# Shaping a nanobody against a bacterial cation transport regulator

The target is the putative conserved cation transport regulator (Modular protein) from Candidatus Glomeribacter gigasporarum, possibly just one domain of it.

Target sequence: MPYQNLEELPDSIKKHLPAHAQHIYKAAFNQAWDEYQDAARRRDDASREETAHKVAWSAVKNQYEKNNETGQWKSKKSF

Starting nanobody, numbered sequentially along the chain: QVQLQESGGGLVQAGGSLRLSCAASGNLSSFNNMGWYRQAPGKEREFVAGIQSDGSTVYADSVKGRFTISRDNAKNTVYLQMNSLKPEDTAVYYCAVRLLRLGRGATVTTYWGQGTQVTVSS

In silico complex, binder last:
């Protein structure tokens, strides 16, 4: 199910990602959700949703990194 | 395609200041990071400073407190204010844009400018 705003994002995402990373997550999730519509026709929505979450995390990880001690995400120090 | 145009380089005495500009044109998404790298003769290109579209910044330790990166999102332009310049800051400075491409499998493409020479004399 595509997200209309940041408030609709999963609590774990809202809790651990700064606002800009949440915007990246939302945009990447929604685009992947649309792109996998046909590929998910023979599968349940959990497979489509799981794929969209994986793409969204990949997009976030391109620019953000996790602090393993706090679980909080921050922008990468290198470009 | 994204095209980058640097300006503001030149010759300056130690302790002086310069301001570099880089204008980006083309199809830029809202999810781009802009930054500066530099390369001195005989050395590897090294990171100097970066700024995300939300204004978050990161600096190499060697320039912290002396250099300030900023951007104007309306103009798609990134600036590097360089103060208290030292001879070791002498290098070709390259503008870089990292564009996050959304789609099947998110990817990042890096675009580079042609570089602008900064020379700091003692």
């Amino acid at each position: 199910m595509p997200y209309q705003n940041l408030e609709e994002l999963p609590d774990s995402i809202k809790k651990h990602l700064p606002a800009h990373a949440q915007h990246i997550y939302k945009a990447a999730f929604n685009q992947a959700w649309d792109e996998y519509q046909d590929a998910a026709r023979r599968r349940d929505d959990a497979s489509r949703e799981e794929t969209a979450h994986k793409v969204a995390w990949s997009a976030v990880k391109n620019q953000y990194e996790k602090n393993n001690e706090t679980g909080q995400w921050k922008s990468k120090k290198s470009f | 395609q994204v095209q980058l145009q640097e300006s503001g380089g030149g010759l300056v005495q130690a302790g002086g200041s310069l301001r570099l500009s880089c204008a980006a044109s083309g199809n830029l998404s809202s999810f781009n990071n802009m930054g500066w790298y530099r390369q001195a003769p005989g050395k590897e290109r090294e990171f100097v400073a970066g700024i995300q579209s939300d204004g978050s910044t990161v600096y190499a330790d060697s320039v912290k407190g002396r250099f300030t990166i900023s951007r104007d999102n309306a103009k798609n332009t990134v600036y590097l204010q360089m103060n208290s310049l030292k001879p070791e800051d002498t290098a070709v400075y390259y503008c870089a844009v990292r564009l996050l491409r959304l789609g099947r499998g998110a990817t990042v493409t890096t675009y580079w400018g042609q570089g602008t020479q900064v020379t700091v004399s003692s």

Everything said here about structures and binding comes from computational prediction rather than measurement.

## The target's tail and helical face

Carrying A96->G, the binder forms a predicted interaction that matches that of the starting design. A96, in CDR3, rests against F79, the target's last residue, while glycine only grazes it. The lost methyl group seems to contribute little, and the starting design stays.

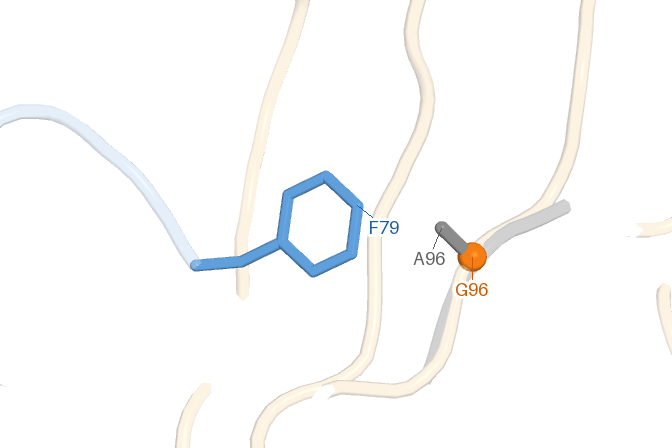
Binder substitution A96->G beside target F79, with the old side chain gray, the new one orange and target residues blue. Throughout, dashed lines are the polar contacts of just the one model drawn; the text follows the consensus of the predictions, so the two can differ.

As a result of S30->G + L100->P, predicted affinity is lost. S30 in CDR1 has no lasting target contact, whereas L100 in CDR3 leans on the target's helical A59. The variant has no reliable pose. Proline may distort CDR3, or glycine may loosen CDR1.

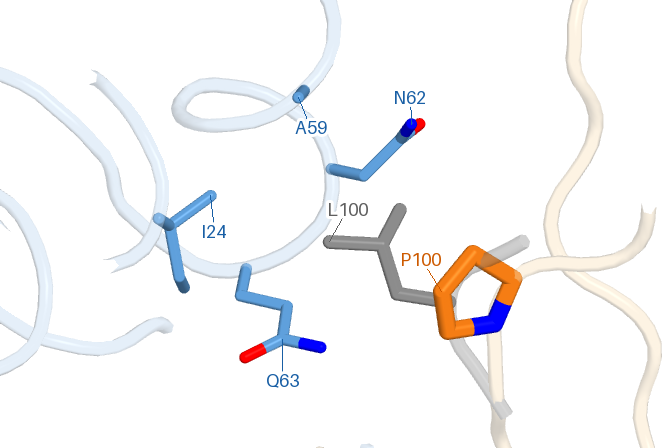
L100->P, overlaid on the earlier pose, with target I24, A59, N62 and Q63.

The F31->N + L102->V form of the binder is expected to grip less tightly. F31 in CDR1 covers target H23, I24 and A27, and L102 in CDR3 covers A27, A28 and Q31. The model cannot place the variant confidently, plausibly because both replacements offer less nonpolar surface to this helix.

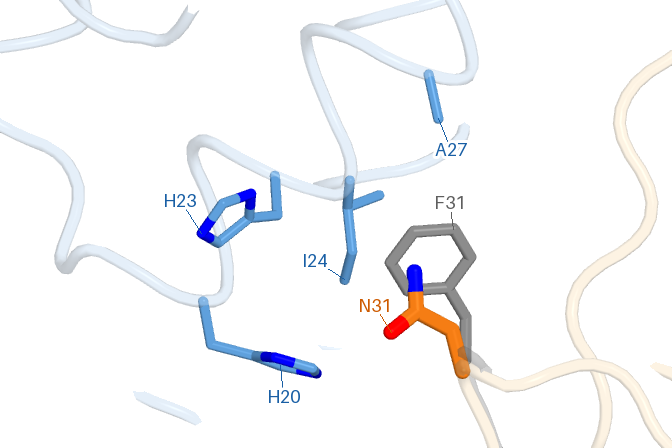
F31->N, overlaid on the earlier pose, with target H20, H23, I24 and A27.

Per the model, binding after G105->V moves sharply upward. Like the glycine, this CDR3 valine only brushes target V55. Next door, however, binder R104 gains a backbone hydrogen bond to target Y36, while framework Y37 loses its packing against target F79. Valine allows fewer backbone shapes than glycine, so it may hold the loop in a useful one. This candidate becomes the best design so far.

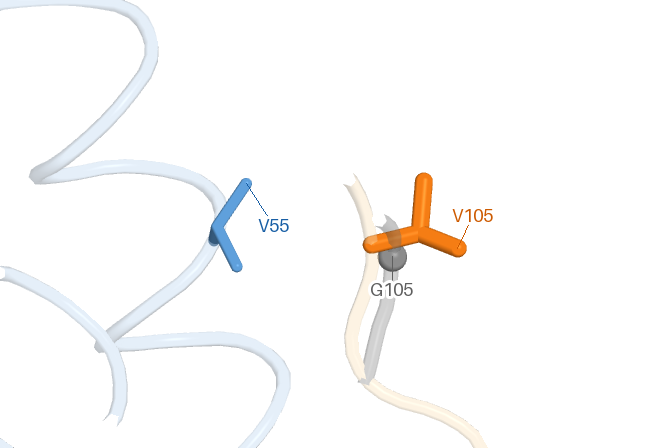
G105->V beside target V55.

## Around target H20 and the terminal residues

With N33->S + S53->P, predicted affinity falls relative to the best design so far. In CDR1, N33 lies against target F79, but the shorter serine only skims F79 and Q63. In CDR2, proline still touches target H20 but lacks the hydrogen bond S53 makes to it. Binder Q52 also trades its bond to target Y64 for one to Q63. Either substitution could be responsible.

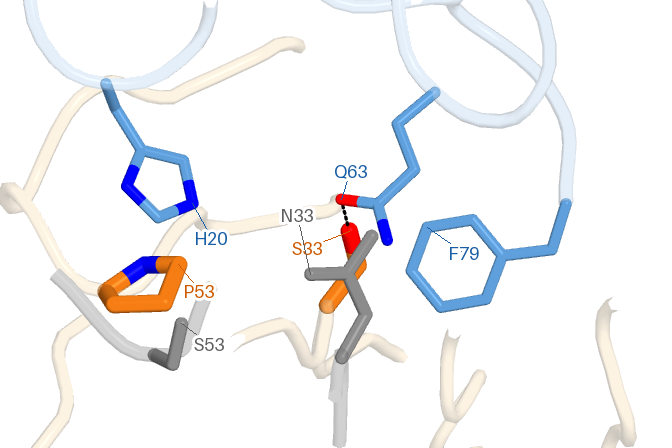
N33->S + S53->P with target H20, Q63 and F79.

If I had to sum up the prediction for D54->S in a word, it'd be worse. Both residues sit against target H20 from CDR2, and binder Y37 even regains target F79, so the contacts don't explain the drop. Aspartate's negative charge may suit the histidine.

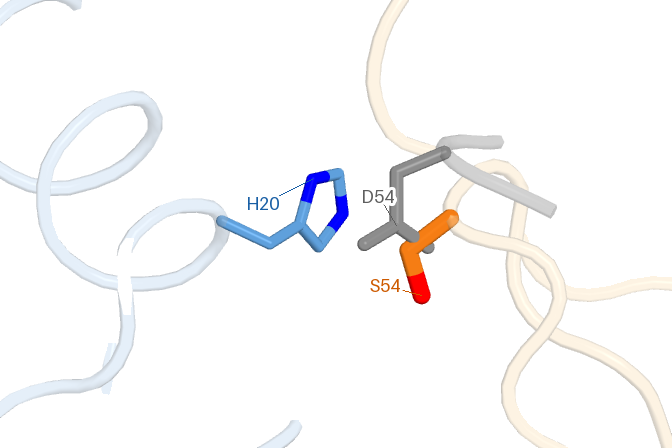
D54->S beside target H20.

Carrying G50->K + G103->R, the binder forms a modelled interaction about as strong as that of the best design so far. G50 in CDR2 hardly reaches target F79, whereas lysine lies against it and hydrogen-bonds to S75 and the backbone of K76 and S78. R103 in CDR3, like the glycine, only skirts target Q31, A32 and E35. Binder D61 gains a salt bridge to target K77, while binder S53 loses its bond to H20. The added contacts bring no net benefit, and neither substitution is kept.

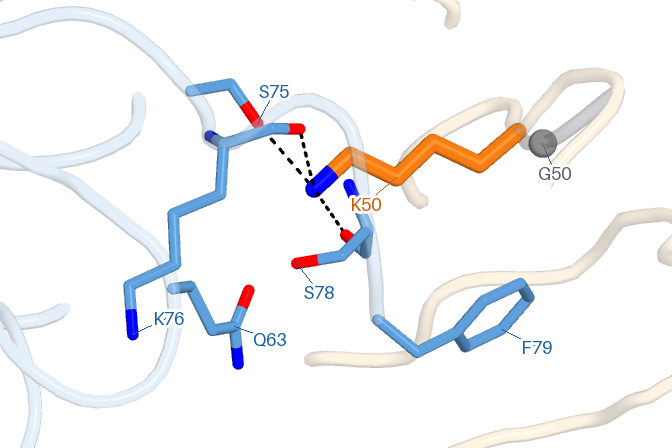
G50->K with target Q63, S75, K76, S78 and F79.

As a result of N33->T + L100->N, a great deal of predicted affinity is lost. The original residues meet target F79 and A59 respectively, and the variant has no dependable pose. Polar asparagine is probably a poor partner for the methyl group of A59, though threonine may share the blame.

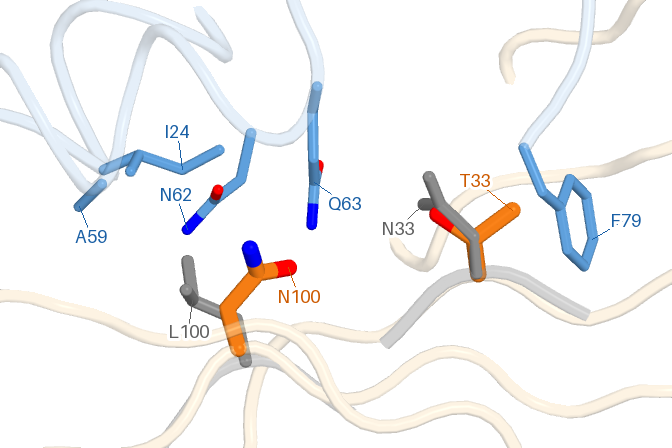
N33->T + L100->N, overlaid on the earlier pose, with target I24, A59, N62, Q63 and F79.

The N33->I + Q52->R form is predicted to grip the target more tightly. Isoleucine keeps the contact with target F79 and adds Q63. In CDR2, Q52 touches target H20 and hydrogen-bonds to Y64. The longer arginine lies along H20, Q63, Y64 and F79 and bonds to S75 and to Q63, including its backbone, although binder S53 loses its bond to H20. A nonpolar partner for F79 and a far-reaching hydrogen-bond donor could both help. The pair is carried forward.

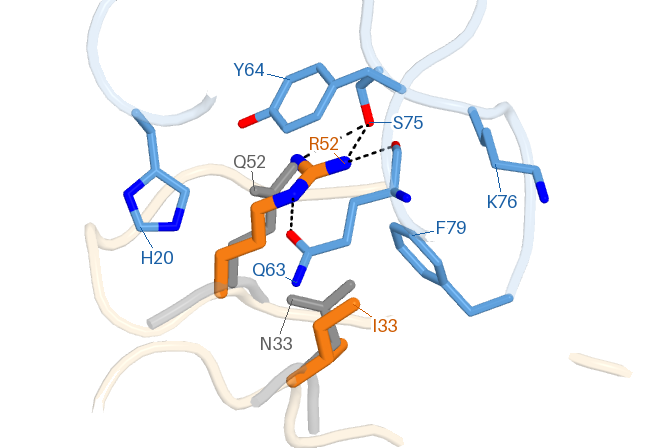
N33->I + Q52->R with target H20, Q63, Y64, S75, K76 and F79.

Per the model, binding after D54->E + V58->L moves downward from this new best. Glutamate adds a hydrogen bond to target H20. Also in CDR2, V58 sits against target K77 and F79, while leucine shifts to K77 and S78. Binder R52 stops packing against target Q63 and Y64, a loss that may outweigh the new bond.

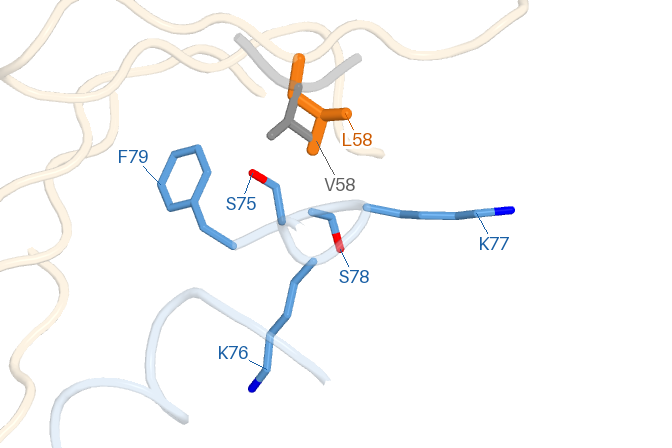
V58->L with target S75, K76, K77, S78 and F79.

With V58->K, predicted affinity falls steeply. Lysine keeps valine's contacts with target K77 and F79 and adds hydrogen bonds to the backbone of K76 and K77. Yet binder R52 again loses its packing against target Q63 and Y64, and framework F47 leaves target S78. A longer side chain here seems to disturb its neighbors, and a positive charge beside the target's lysines may add to the cost.

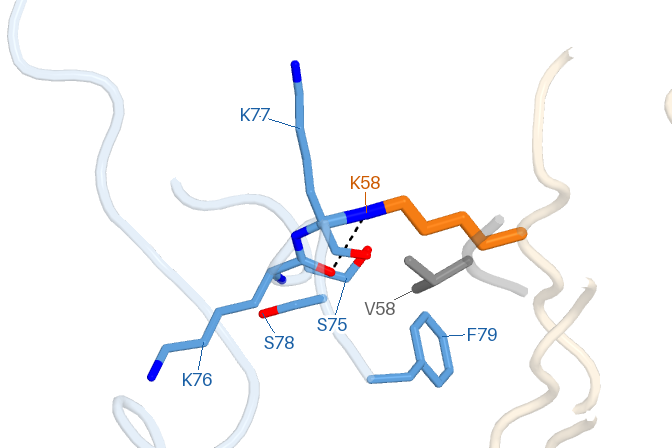
V58->K with target S75, K76, K77, S78 and F79.

## CDR3 along the helices

In a word, the forecast for L102->V + G103->D is worse, and by a wide margin. Binder L102 spans target A27, A28 and Q31, while G103 passes close to E35. No trustworthy pose emerges. Valine has less reach, and aspartate may be repelled by E35.

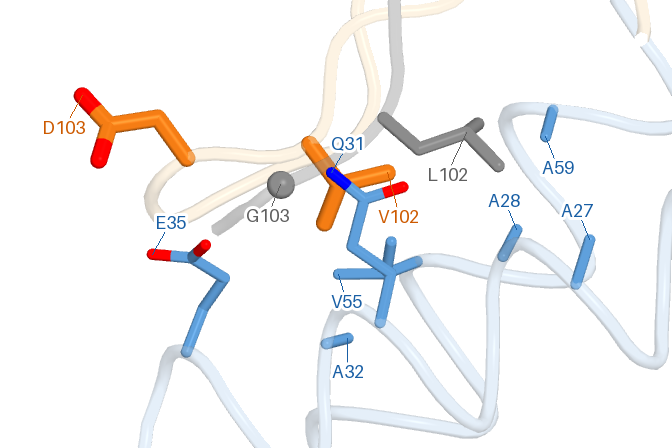
L102->V + G103->D with target A27, A28, Q31, A32, E35, V55 and A59.

Carrying S53->K + R104->N, the binder forms a far weaker predicted interaction than the best design so far. S53 by now only grazes target H20, but R104 lies along target E35 and Y36 and bonds to both through its backbone. The variant cannot be placed with confidence. Asparagine lacks arginine's length and its charge near the acidic E35, though lysine could also crowd H20.

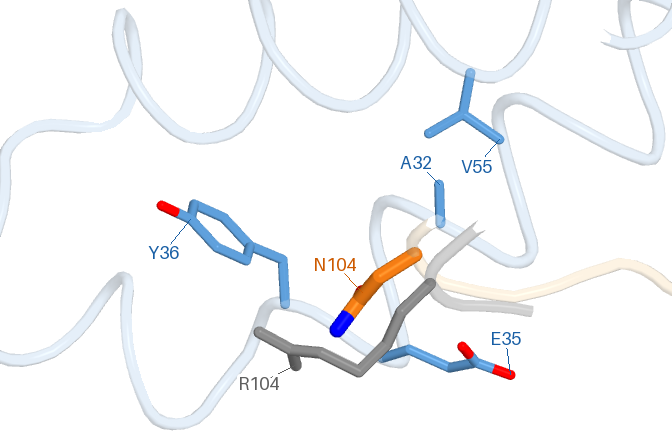
R104->N with target A32, E35, Y36 and V55.

As a result of L102->F + R104->V, some modelled affinity is lost. Phenylalanine keeps leucine's contacts and extends to target I24 and A59. Valine still touches target Y36 and keeps a backbone bond to E35, but gives up arginine's packing on E35, its bond to the E35 backbone and the bond to Y36. Those losses may dominate, so the larger ring remains unjudged on its own.

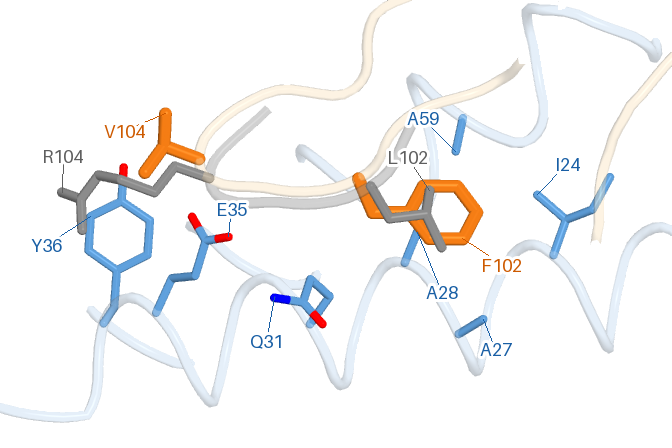
L102->F + R104->V with target I24, A27, A28, Q31, E35, Y36 and A59.

## CDR1, CDR2 and the neighboring helix

The R52->T + D54->S form is expected to grip far less tightly. Binder R52 links target H20, Q63, Y64, S75 and F79, with D54 beside H20, and the variant has no convincing pose. D54->S was already unfavorable alone, and threonine is probably too short to replace arginine's network.

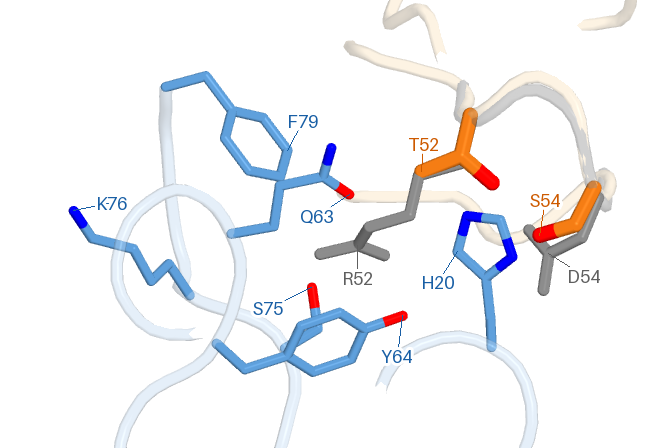
R52->T + D54->S, overlaid on the earlier pose, with target H20, Q63, Y64, S75, K76 and F79.

Per the model, binding after S29->T + S56->G moves upward. Neither position, in CDR1 and CDR2 respectively, has a persistent target contact before or after. Binder R52 swaps its hydrogen bonds to target Q63 for one to Y64, and binder F31 lets go of target H20. The contacts don't clearly explain the gain, which may reflect loop shape. Both substitutions join the best design so far.

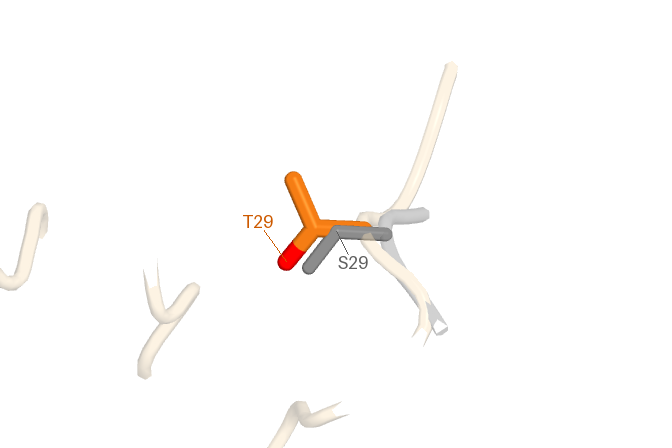
S29->T, with no target residue near enough to draw.

With F31->I + R52->N, predicted affinity falls a long way. Binder F31 covers target H23, I24 and A27 and bonds to Q63 through its backbone, while R52 bonds to target Y64 and S75. The model finds no secure pose for the variant. Losing the broad ring, the long donor or both could account for that.

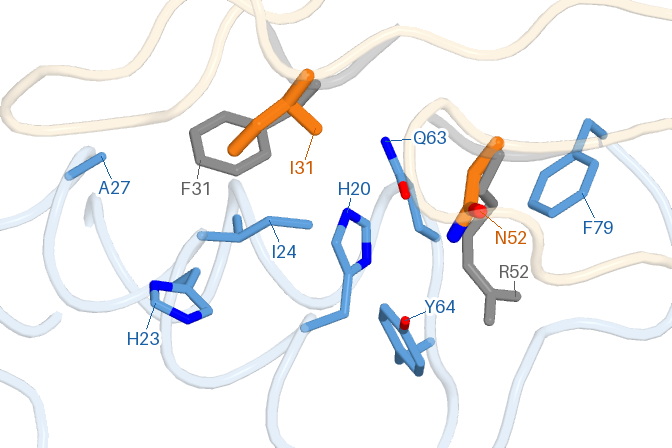
F31->I + R52->N, overlaid on the earlier pose, with target H20, H23, I24, A27, Q63, Y64 and F79.

My one-word summary of the prediction for L102->V is worse. Valine retains leucine's contacts with target A28 and Q31 but no longer reaches A27, and binder A106 picks up target S58. Tested alone, the shorter side chain appears to underfill this patch, consistent with both earlier candidates containing it.

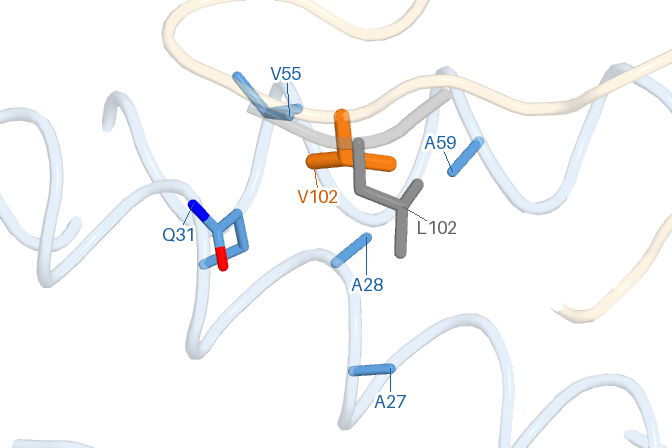
L102->V with target A27, A28, Q31, V55 and A59.

## What this target wants

The best design overall carries S29->T + N33->I + Q52->R + S56->G + G105->V. Its predicted binding is far better than the starting design's, with a confidently modelled interface.

Final sequence: QVQLQESGGGLVQAGGSLRLSCAASGNLTSFNIMGWYRQAPGKEREFVAGIRSDGGTVYADSVKGRFTISRDNAKNTVYLQMNSLKPEDTAVYYCAVRLLRLGRVATVTTYWGQGTQVTVSS

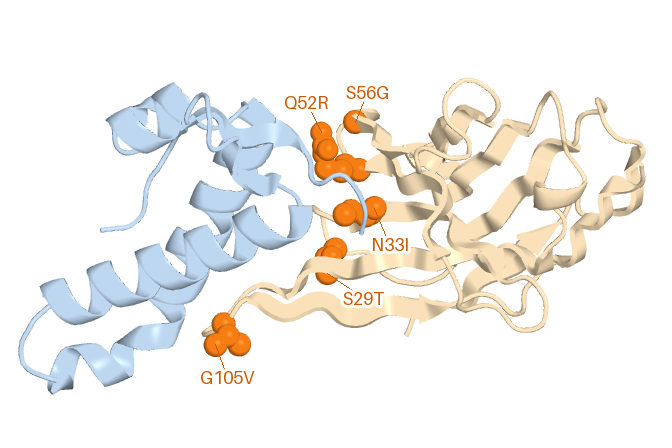
The final complex, target pale blue and binder pale orange, with side chains that differ from the start as orange spheres.

On the target's helices, the predictions favor sizeable nonpolar binder residues: F31 over H23, I24 and A27, L102 over A27, A28 and Q31, and L100 against A59. They also favor binder R104 along target E35 and Y36, with valine rather than glycine beside it at 105.

Toward the tail, they favor binder I33 and a compact V58 around target F79, a long donor such as R52 reaching target Y64 and S75, and D54 beside target H20. Binder T29 and G56 are favored as a pair despite lacking steady contacts. Support for binder positions 31, 33, 52, 100 and 104 comes only from paired substitutions, so it is less certain.

The predictions argue against shortening the binder's side chains at 31, 52, 102 or 104, putting proline or asparagine at 100, serine at 54, or a longer residue at 58. Extra hydrogen bonds are not enough when they come at the expense of existing packing.